Side-chain substitutions in a minibinder for a SnoaL-like protein

A tryptophan on a loop of the target, a SnoaL-like domain-containing protein, is the landmark of this site, with phenylalanines and methionines nearby and a cluster of serines alongside. The binder is a helical miniprotein of 87 residues. Every structure and every effect on binding described here is computed rather than measured.

Target sequence: MGDALKDTRAAVEAYLAALNAHDADAVAACVAEDFVNEHTSSLGRSRSGRAEYRAALTGFLEDFGDLHYLPERFLVDGESAAVPYVMTFRMRSAGDRPVRVRGVFVFTVAHGLITRRTDYWDSGEVQRQLA

Starting binder: NEREELLEILLKMAEGDEELQKAVKKLAKIVFSNKEIVEEVEKVPDPSEQKILYAKAMWRSLGGFSEEIRKKLETILTTVIVEYRIA

Co-folded model of the target and the binder:
Amino acid sequence: MGDALKDTRAAVEAYLAALNAHDADAVAACVAEDFVNEHTSSLGRSRSGRAEYRAALTGFLEDFGDLHYLPERFLVDGESAAVPYVMTFRMRSAGDRPVRVRGVFVFTVAHGLITRRTDYWDSGEVQRQLA
Amino acid sequence: NEREELLEILLKMAEGDEELQKAVKKLAKIVFSNKEIVEEVEKVPDPSEQKILYAKAMWRSLGGFSEEIRKKLETILTTVIVEYRIA
């Protein structure tokens, strides 16, 4: 039995590194087959299952140019982690407009794989920045 | 349907700005009455993807608006695309 705190942190770090590498297959490999990706924003789209999540990543990575998540903290408790972040990207379909959003990821990890990610972010911040 | 839902979302984002709401309605009419756009978008079975594609078509159709209104339309359209596309 490994150290749960180290295992949890390592799983989350690998996932964020894969996102920052824009490698959809590597991202999908970091999550469980029954992974749940939840968005709390008003129009955000939650997805259930690795396959459904992987399918969404293609359009996401294509449209969000220069996507980068900068983790500000790793708050780890057992098999859970909370990661406040700064997300930056250029919106390809909207003239490569730069966007900077702060949010929090909350993860649940089991057996070295992420089983749930909840993304808390304020979509109003996007509108204010682009105004 | 997805066209009506997108229109309602954009009008709510334009709440309190009557000139922008009029522009949203005009833009929706331009895009939703274009048979070629509608046929291409509605080939896609996913409702959220349809709304993204309509919002992108609206973004490309801003040529007839003043610079002030065009920038406001770009802002709300881009926000919708970000929200629906984010994974």

The binder starts with its fifth helix and short C-terminal tail laid across the site, where its Val82, Glu83 and Ile86 all meet that target tryptophan, Trp121. Each variant is built on the best design so far, called the parent, and compared with it.

Changing alanine 87 to tyrosine gives a predicted loss. At the tip of the binder's tail, alanine rests on target Ala56 and Phe60 while its backbone hydrogen bonds to Asn37, His39 and Arg117. Tyrosine reaches further, to target Arg47 and Tyr53, but the His39 bond goes and binder Ile86 loses touch with target His39 and Phe60. The ring seems to make room for itself by displacing the tail.

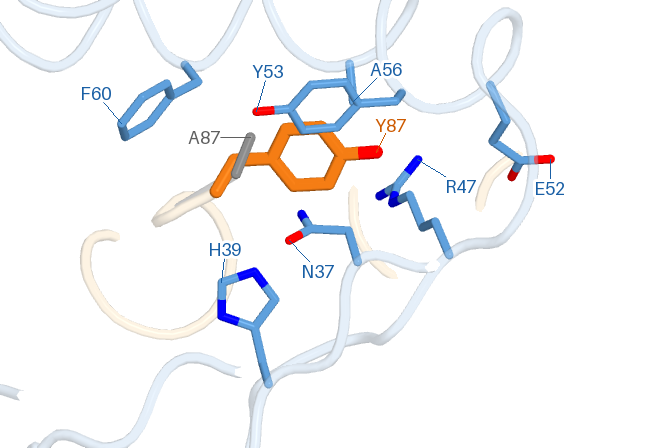
Alanine 87 to tyrosine, with the old side chain in gray, the new one in orange and target residues, including His39, Arg47, Tyr53 and Phe60, in blue. Each close-up shows one of several predicted models, with close polar atoms joined by dashes; the description keeps to bonds found in a majority of the models.

With threonine 75 to valine, in the fifth helix, predicted affinity is higher, and this variant becomes the parent. Valine gives up threonine's hydrogen bond to the backbone of target Leu130, but stays against Gln127 and Leu130 and adds Ala131. A methyl in place of a hydroxyl plausibly suits this largely nonpolar patch. Elsewhere, binder Glu83 gains hydrogen bonds to target Ser42, and binder Glu74 loses its salt bridge to target Arg97.

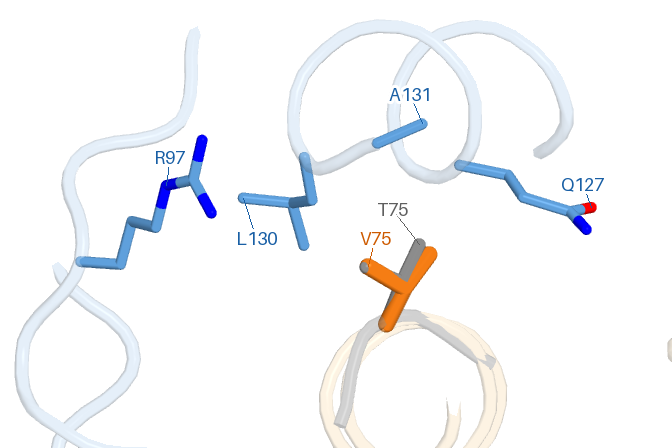
Threonine 75 to valine beside target Gln127, Leu130 and Ala131.

The combination of methionine 13 to leucine, aspartate 46 to glutamate, tryptophan 59 to serine and isoleucine 81 to valine scores below the parent. Positions 13, 46 and 81 keep much the same contacts. Serine 59, in the binder's fourth helix, cannot cover target Ala94 as tryptophan does, and binder Glu83 loses its bonds to target Ser42. Either could matter, but no single substitution can be blamed.

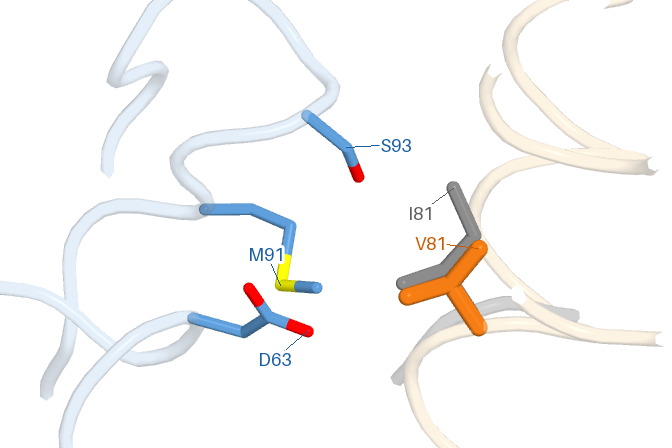
Isoleucine 81 to valine with target Asp63, Met91 and Ser93.

Isoleucine 9 to valine, aspartate 46 to tryptophan, glutamate 83 to aspartate and isoleucine 86 to leucine together leave predicted affinity about unchanged, so the parent stays. The shorter acid at 83 still hydrogen bonds to target Ser41 and Ser123, and leucine fills the same hydrophobic pocket as isoleucine. Position 46 loses its salt bridge to target Arg45, which is either worth little or offset by new contacts, such as a hydrogen bond from binder Ser48 to that arginine.

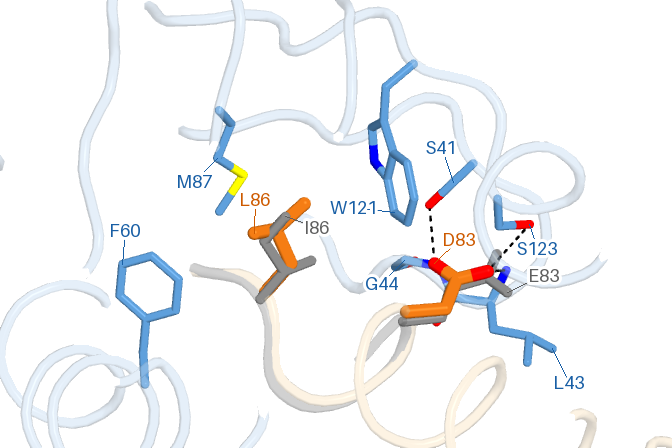
Glutamate 83 to aspartate and isoleucine 86 to leucine among target Ser41, Phe60, Trp121 and Ser123.

A variant carrying tryptophan 59 to phenylalanine, arginine 85 to glycine and isoleucine 86 to methionine scores level with the parent and is set aside. Phenylalanine still covers target Ala94, and methionine keeps most of the pocket contacts. Glycine gives up arginine's salt bridge to target Asp63 and most of its packing against Phe60 and Phe64, at surprisingly little net cost.

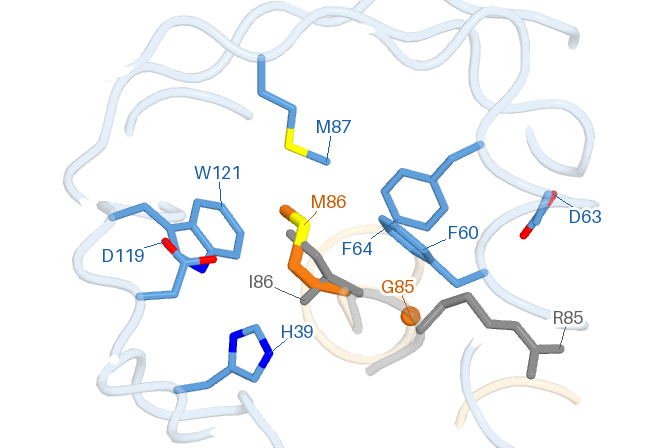
Isoleucine 86 to methionine and arginine 85 to glycine near target Phe60, Asp63, Phe64 and Trp121.

Combining serine 48 to tryptophan, valine 75 to histidine, tyrosine 84 to glutamate and alanine 87 to phenylalanine brings a large predicted loss. The binder can no longer be placed reliably, so there are no new contacts to interpret. The parent suggests possible causes: polar groups replace side chains lying on target Leu130 and Leu43, and a ring again occupies the tail's tip.

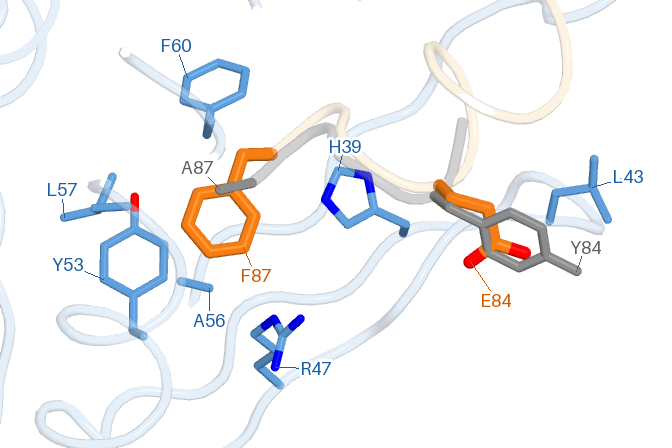
Alanine 87 to phenylalanine and tyrosine 84 to glutamate with target Leu43, Tyr53 and Phe60.

With aspartate 46 to glutamate, tryptophan 59 to threonine, valine 82 to phenylalanine and alanine 87 to tryptophan, predicted affinity is far lower. Here too the modelled arrangement is too uncertain to read. In the parent, Val82 nestles against target Phe64, Phe89 and Met91, so crowding there or at binder position 87 is a reasonable guess.

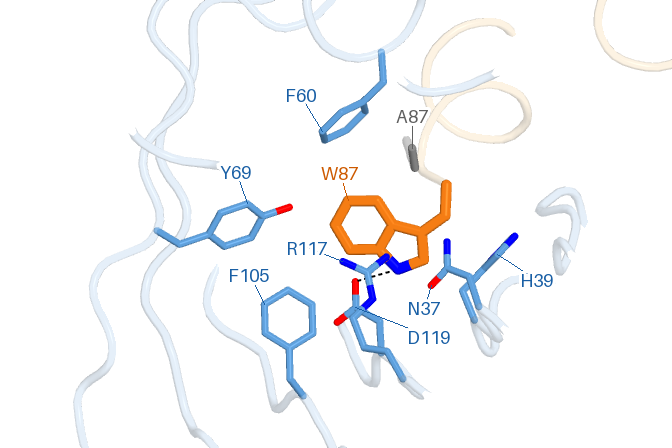
Alanine 87 to tryptophan with target Asn37, His39, Phe60 and Arg117.

Isoleucine 9 to valine, threonine 79 to arginine, glutamate 83 to arginine and alanine 87 to leucine add up to a predicted loss. Binder Arg79 gains a hydrogen bond to target Gln127 but leaves Val126. Binder Arg83 forfeits the bonds to the target's serine hydroxyls and brings a positive charge close to target Arg45. Leucine 87 finds extra packing while losing the backbone bonds to target Asn37 and His39. The damage to these polar anchors probably outweighs the additions.

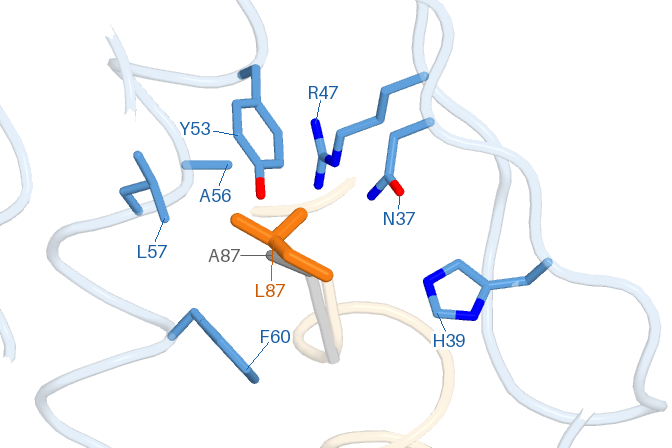
Alanine 87 to leucine among target Asn37, His39, Tyr53, Leu57 and Phe60.

Taken together, tryptophan 59 to histidine, isoleucine 76 to threonine, threonine 78 to phenylalanine and tyrosine 84 to leucine score below the parent. Histidine and leucine keep their respective target partners, Ala94 and Leu43, and phenylalanine adds target Val99 and Val126. Little disappears beyond a glancing contact at 76 and a bond from binder Glu83 to target Ser42, so the contacts do not clearly explain the result.

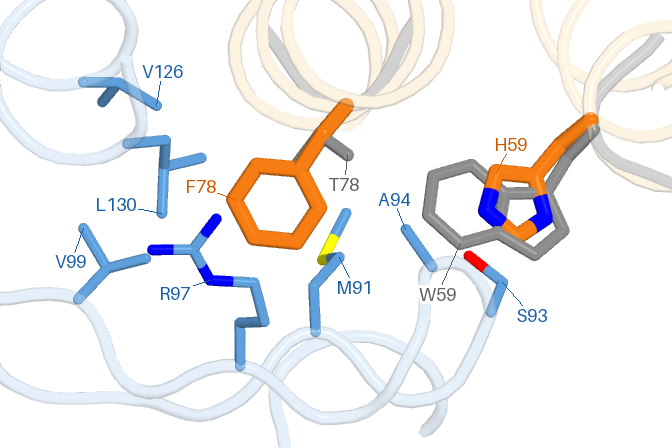
Threonine 78 to phenylalanine and tryptophan 59 to histidine near target Met91, Ala94, Val99 and Leu130.

On its own, isoleucine 86 to methionine makes no appreciable difference to predicted affinity and is not kept. Methionine loses target Phe60 but still lies against His39, Phe64, Met87 and Trp121. This pocket appears to accept medium-sized hydrophobic side chains of various shapes.

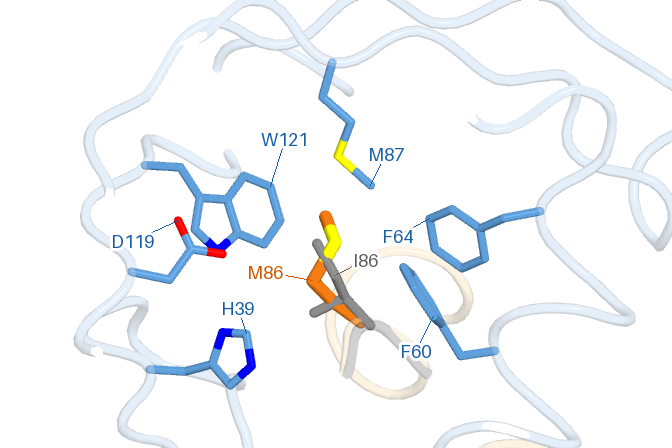
Isoleucine 86 to methionine among target His39, Phe60, Phe64, Met87 and Trp121.

Alanine 87 to tyrosine, now on the parent containing Val75, scores far below it. Once more the ring reaches target Arg47 and Tyr53, the backbone bond to target His39 breaks, and binder Ile86 comes away from target His39 and Phe60. Binder Ile81 also leaves target Met91. The repeat suggests that seating the tail matters more than adding contact at its tip.

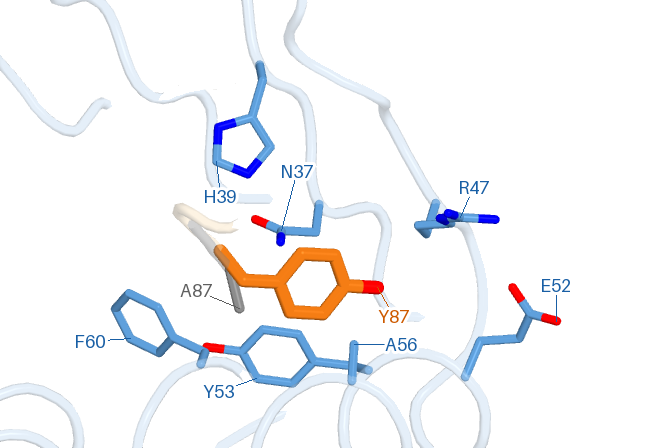
Alanine 87 to tyrosine with target Asn37, His39, Arg47, Tyr53 and Phe60.

Arginine 85 to glycine alone is neutral in the prediction, and the parent is retained. The salt bridge to target Asp63 vanishes, and glycine only grazes target Phe60 and Phe64. Perhaps the arginine's contacts just repay the cost of ordering and desolvating a long charged side chain, particularly as binder Lys56 already pairs with the same aspartate.

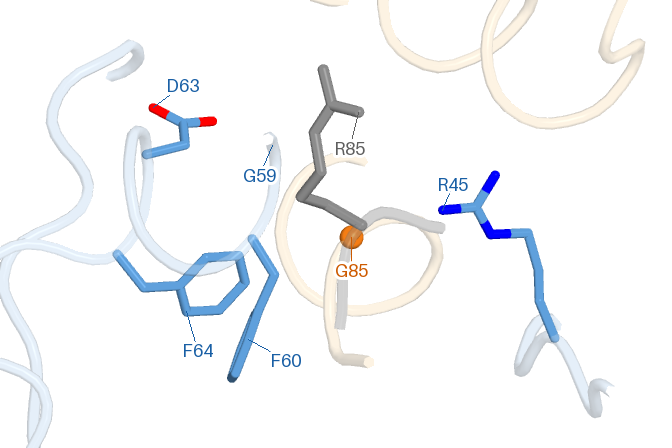
Arginine 85 to glycine beside target Gly59, Phe60, Asp63 and Phe64.

After isoleucine 76 to methionine, predicted affinity is about the same, and the substitution is dropped. This fifth-helix isoleucine only brushes target Gln127, and methionine finds no consistent partner, as would be expected at the margin of an interface.

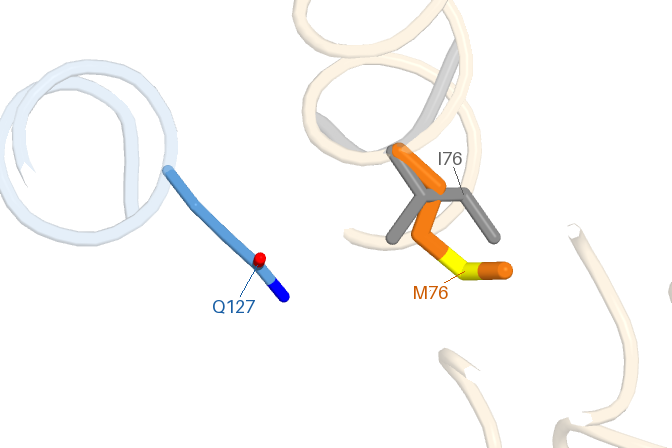
Isoleucine 76 to methionine with target Gln127.

Tryptophan 59 to phenylalanine, isoleucine 81 to leucine, arginine 85 to glycine and isoleucine 86 to methionine produce a predicted gain, and all four pass into the new parent. The same set without the substitution at 81 is neutral, so leucine makes the difference in this background. How is less clear, since it trades firm packing on target Met91 for light contact with Phe64, Met91, Ser93 and Ala94. Neighbouring binder Val82 picks up target Trp121 and Val126, so the helix may settle more comfortably.

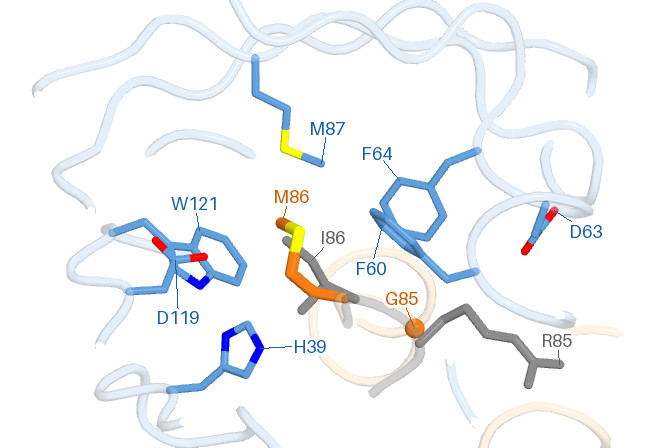
Isoleucine 86 to methionine and arginine 85 to glycine with target His39, Asp63, Phe64 and Trp121.

The variant with arginine 3 to lysine, lysine 22 to glutamate and tyrosine 84 to leucine scores above the parent and replaces it. Positions 3 and 22, in the binder's first and second helices, make no lasting contact with the target before or after. Leucine touches target Leu43 more lightly than tyrosine does, and binder Val82 loses target Val126. The contacts do not account for this gain, and it cannot be assigned to one substitution.

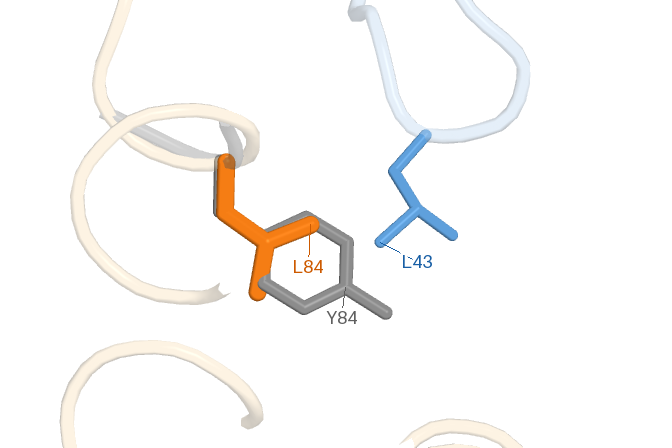
Tyrosine 84 to leucine beside target Leu43.

Aspartate 46 to glycine, leucine 81 to tyrosine, glutamate 83 to arginine and methionine 86 to glutamine give a large predicted loss. Glycine removes the salt bridge to target Arg45. Arginine keeps a hydrogen bond to target Ser123 but loses those to Ser41 and the backbone of Ser42 and Leu43. Glutamine puts a polar amide into the hydrophobic pocket, and both it and binder Ala87 lose target His39. A new bond from binder Tyr81 to target Asp63 apparently cannot compensate.

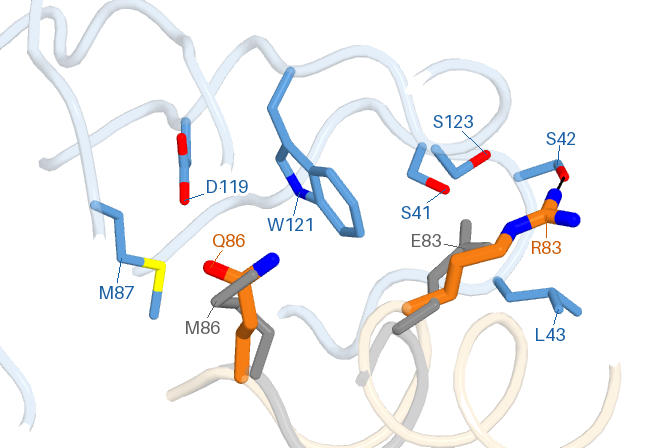
Glutamate 83 to arginine and methionine 86 to glutamine near target Ser41, Leu43, Met87, Trp121 and Ser123.

The best design overall scores far above the start. It carries arginine 3 to lysine, lysine 22 to glutamate, tryptophan 59 to phenylalanine, threonine 75 to valine, isoleucine 81 to leucine, tyrosine 84 to leucine, arginine 85 to glycine and isoleucine 86 to methionine, and its interface is predicted with confidence.

Final binder: NEKEELLEILLKMAEGDEELQEAVKKLAKIVFSNKEIVEEVEKVPDPSEQKILYAKAMFRSLGGFSEEIRKKLEVILTTVLVELGMA

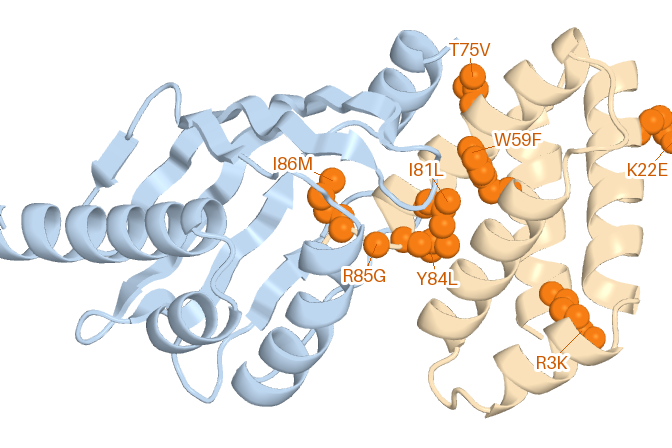
The whole final complex, with the target in pale blue, the binder in pale orange and the side chains that differ from the start as orange spheres.

Against this target, the predictions favor an interface carried by the binder's fifth helix and tail. Position 83 prefers an acid, glutamate or apparently aspartate, to accept hydrogen bonds from target Ser41, Ser123 and the nearby loop backbone. Position 86 suits isoleucine, leucine or methionine against target Phe64, Met87 and Trp121. Position 87 does best as alanine, leaving its backbone free to reach target His39 and Arg117. Valine is favored at 75 and is retained at 82, while leucine helps at 81, at least alongside binder Phe59, Gly85 and Met86. Tryptophan or phenylalanine at 59 covers target Ala94, and the arginine at 85 is dispensable.

The clearest thing to avoid is bulk at binder position 87. Arginine at 83, glutamine at 86 and phenylalanine at 82 also look unfavorable, although each appears only in combination with other substitutions.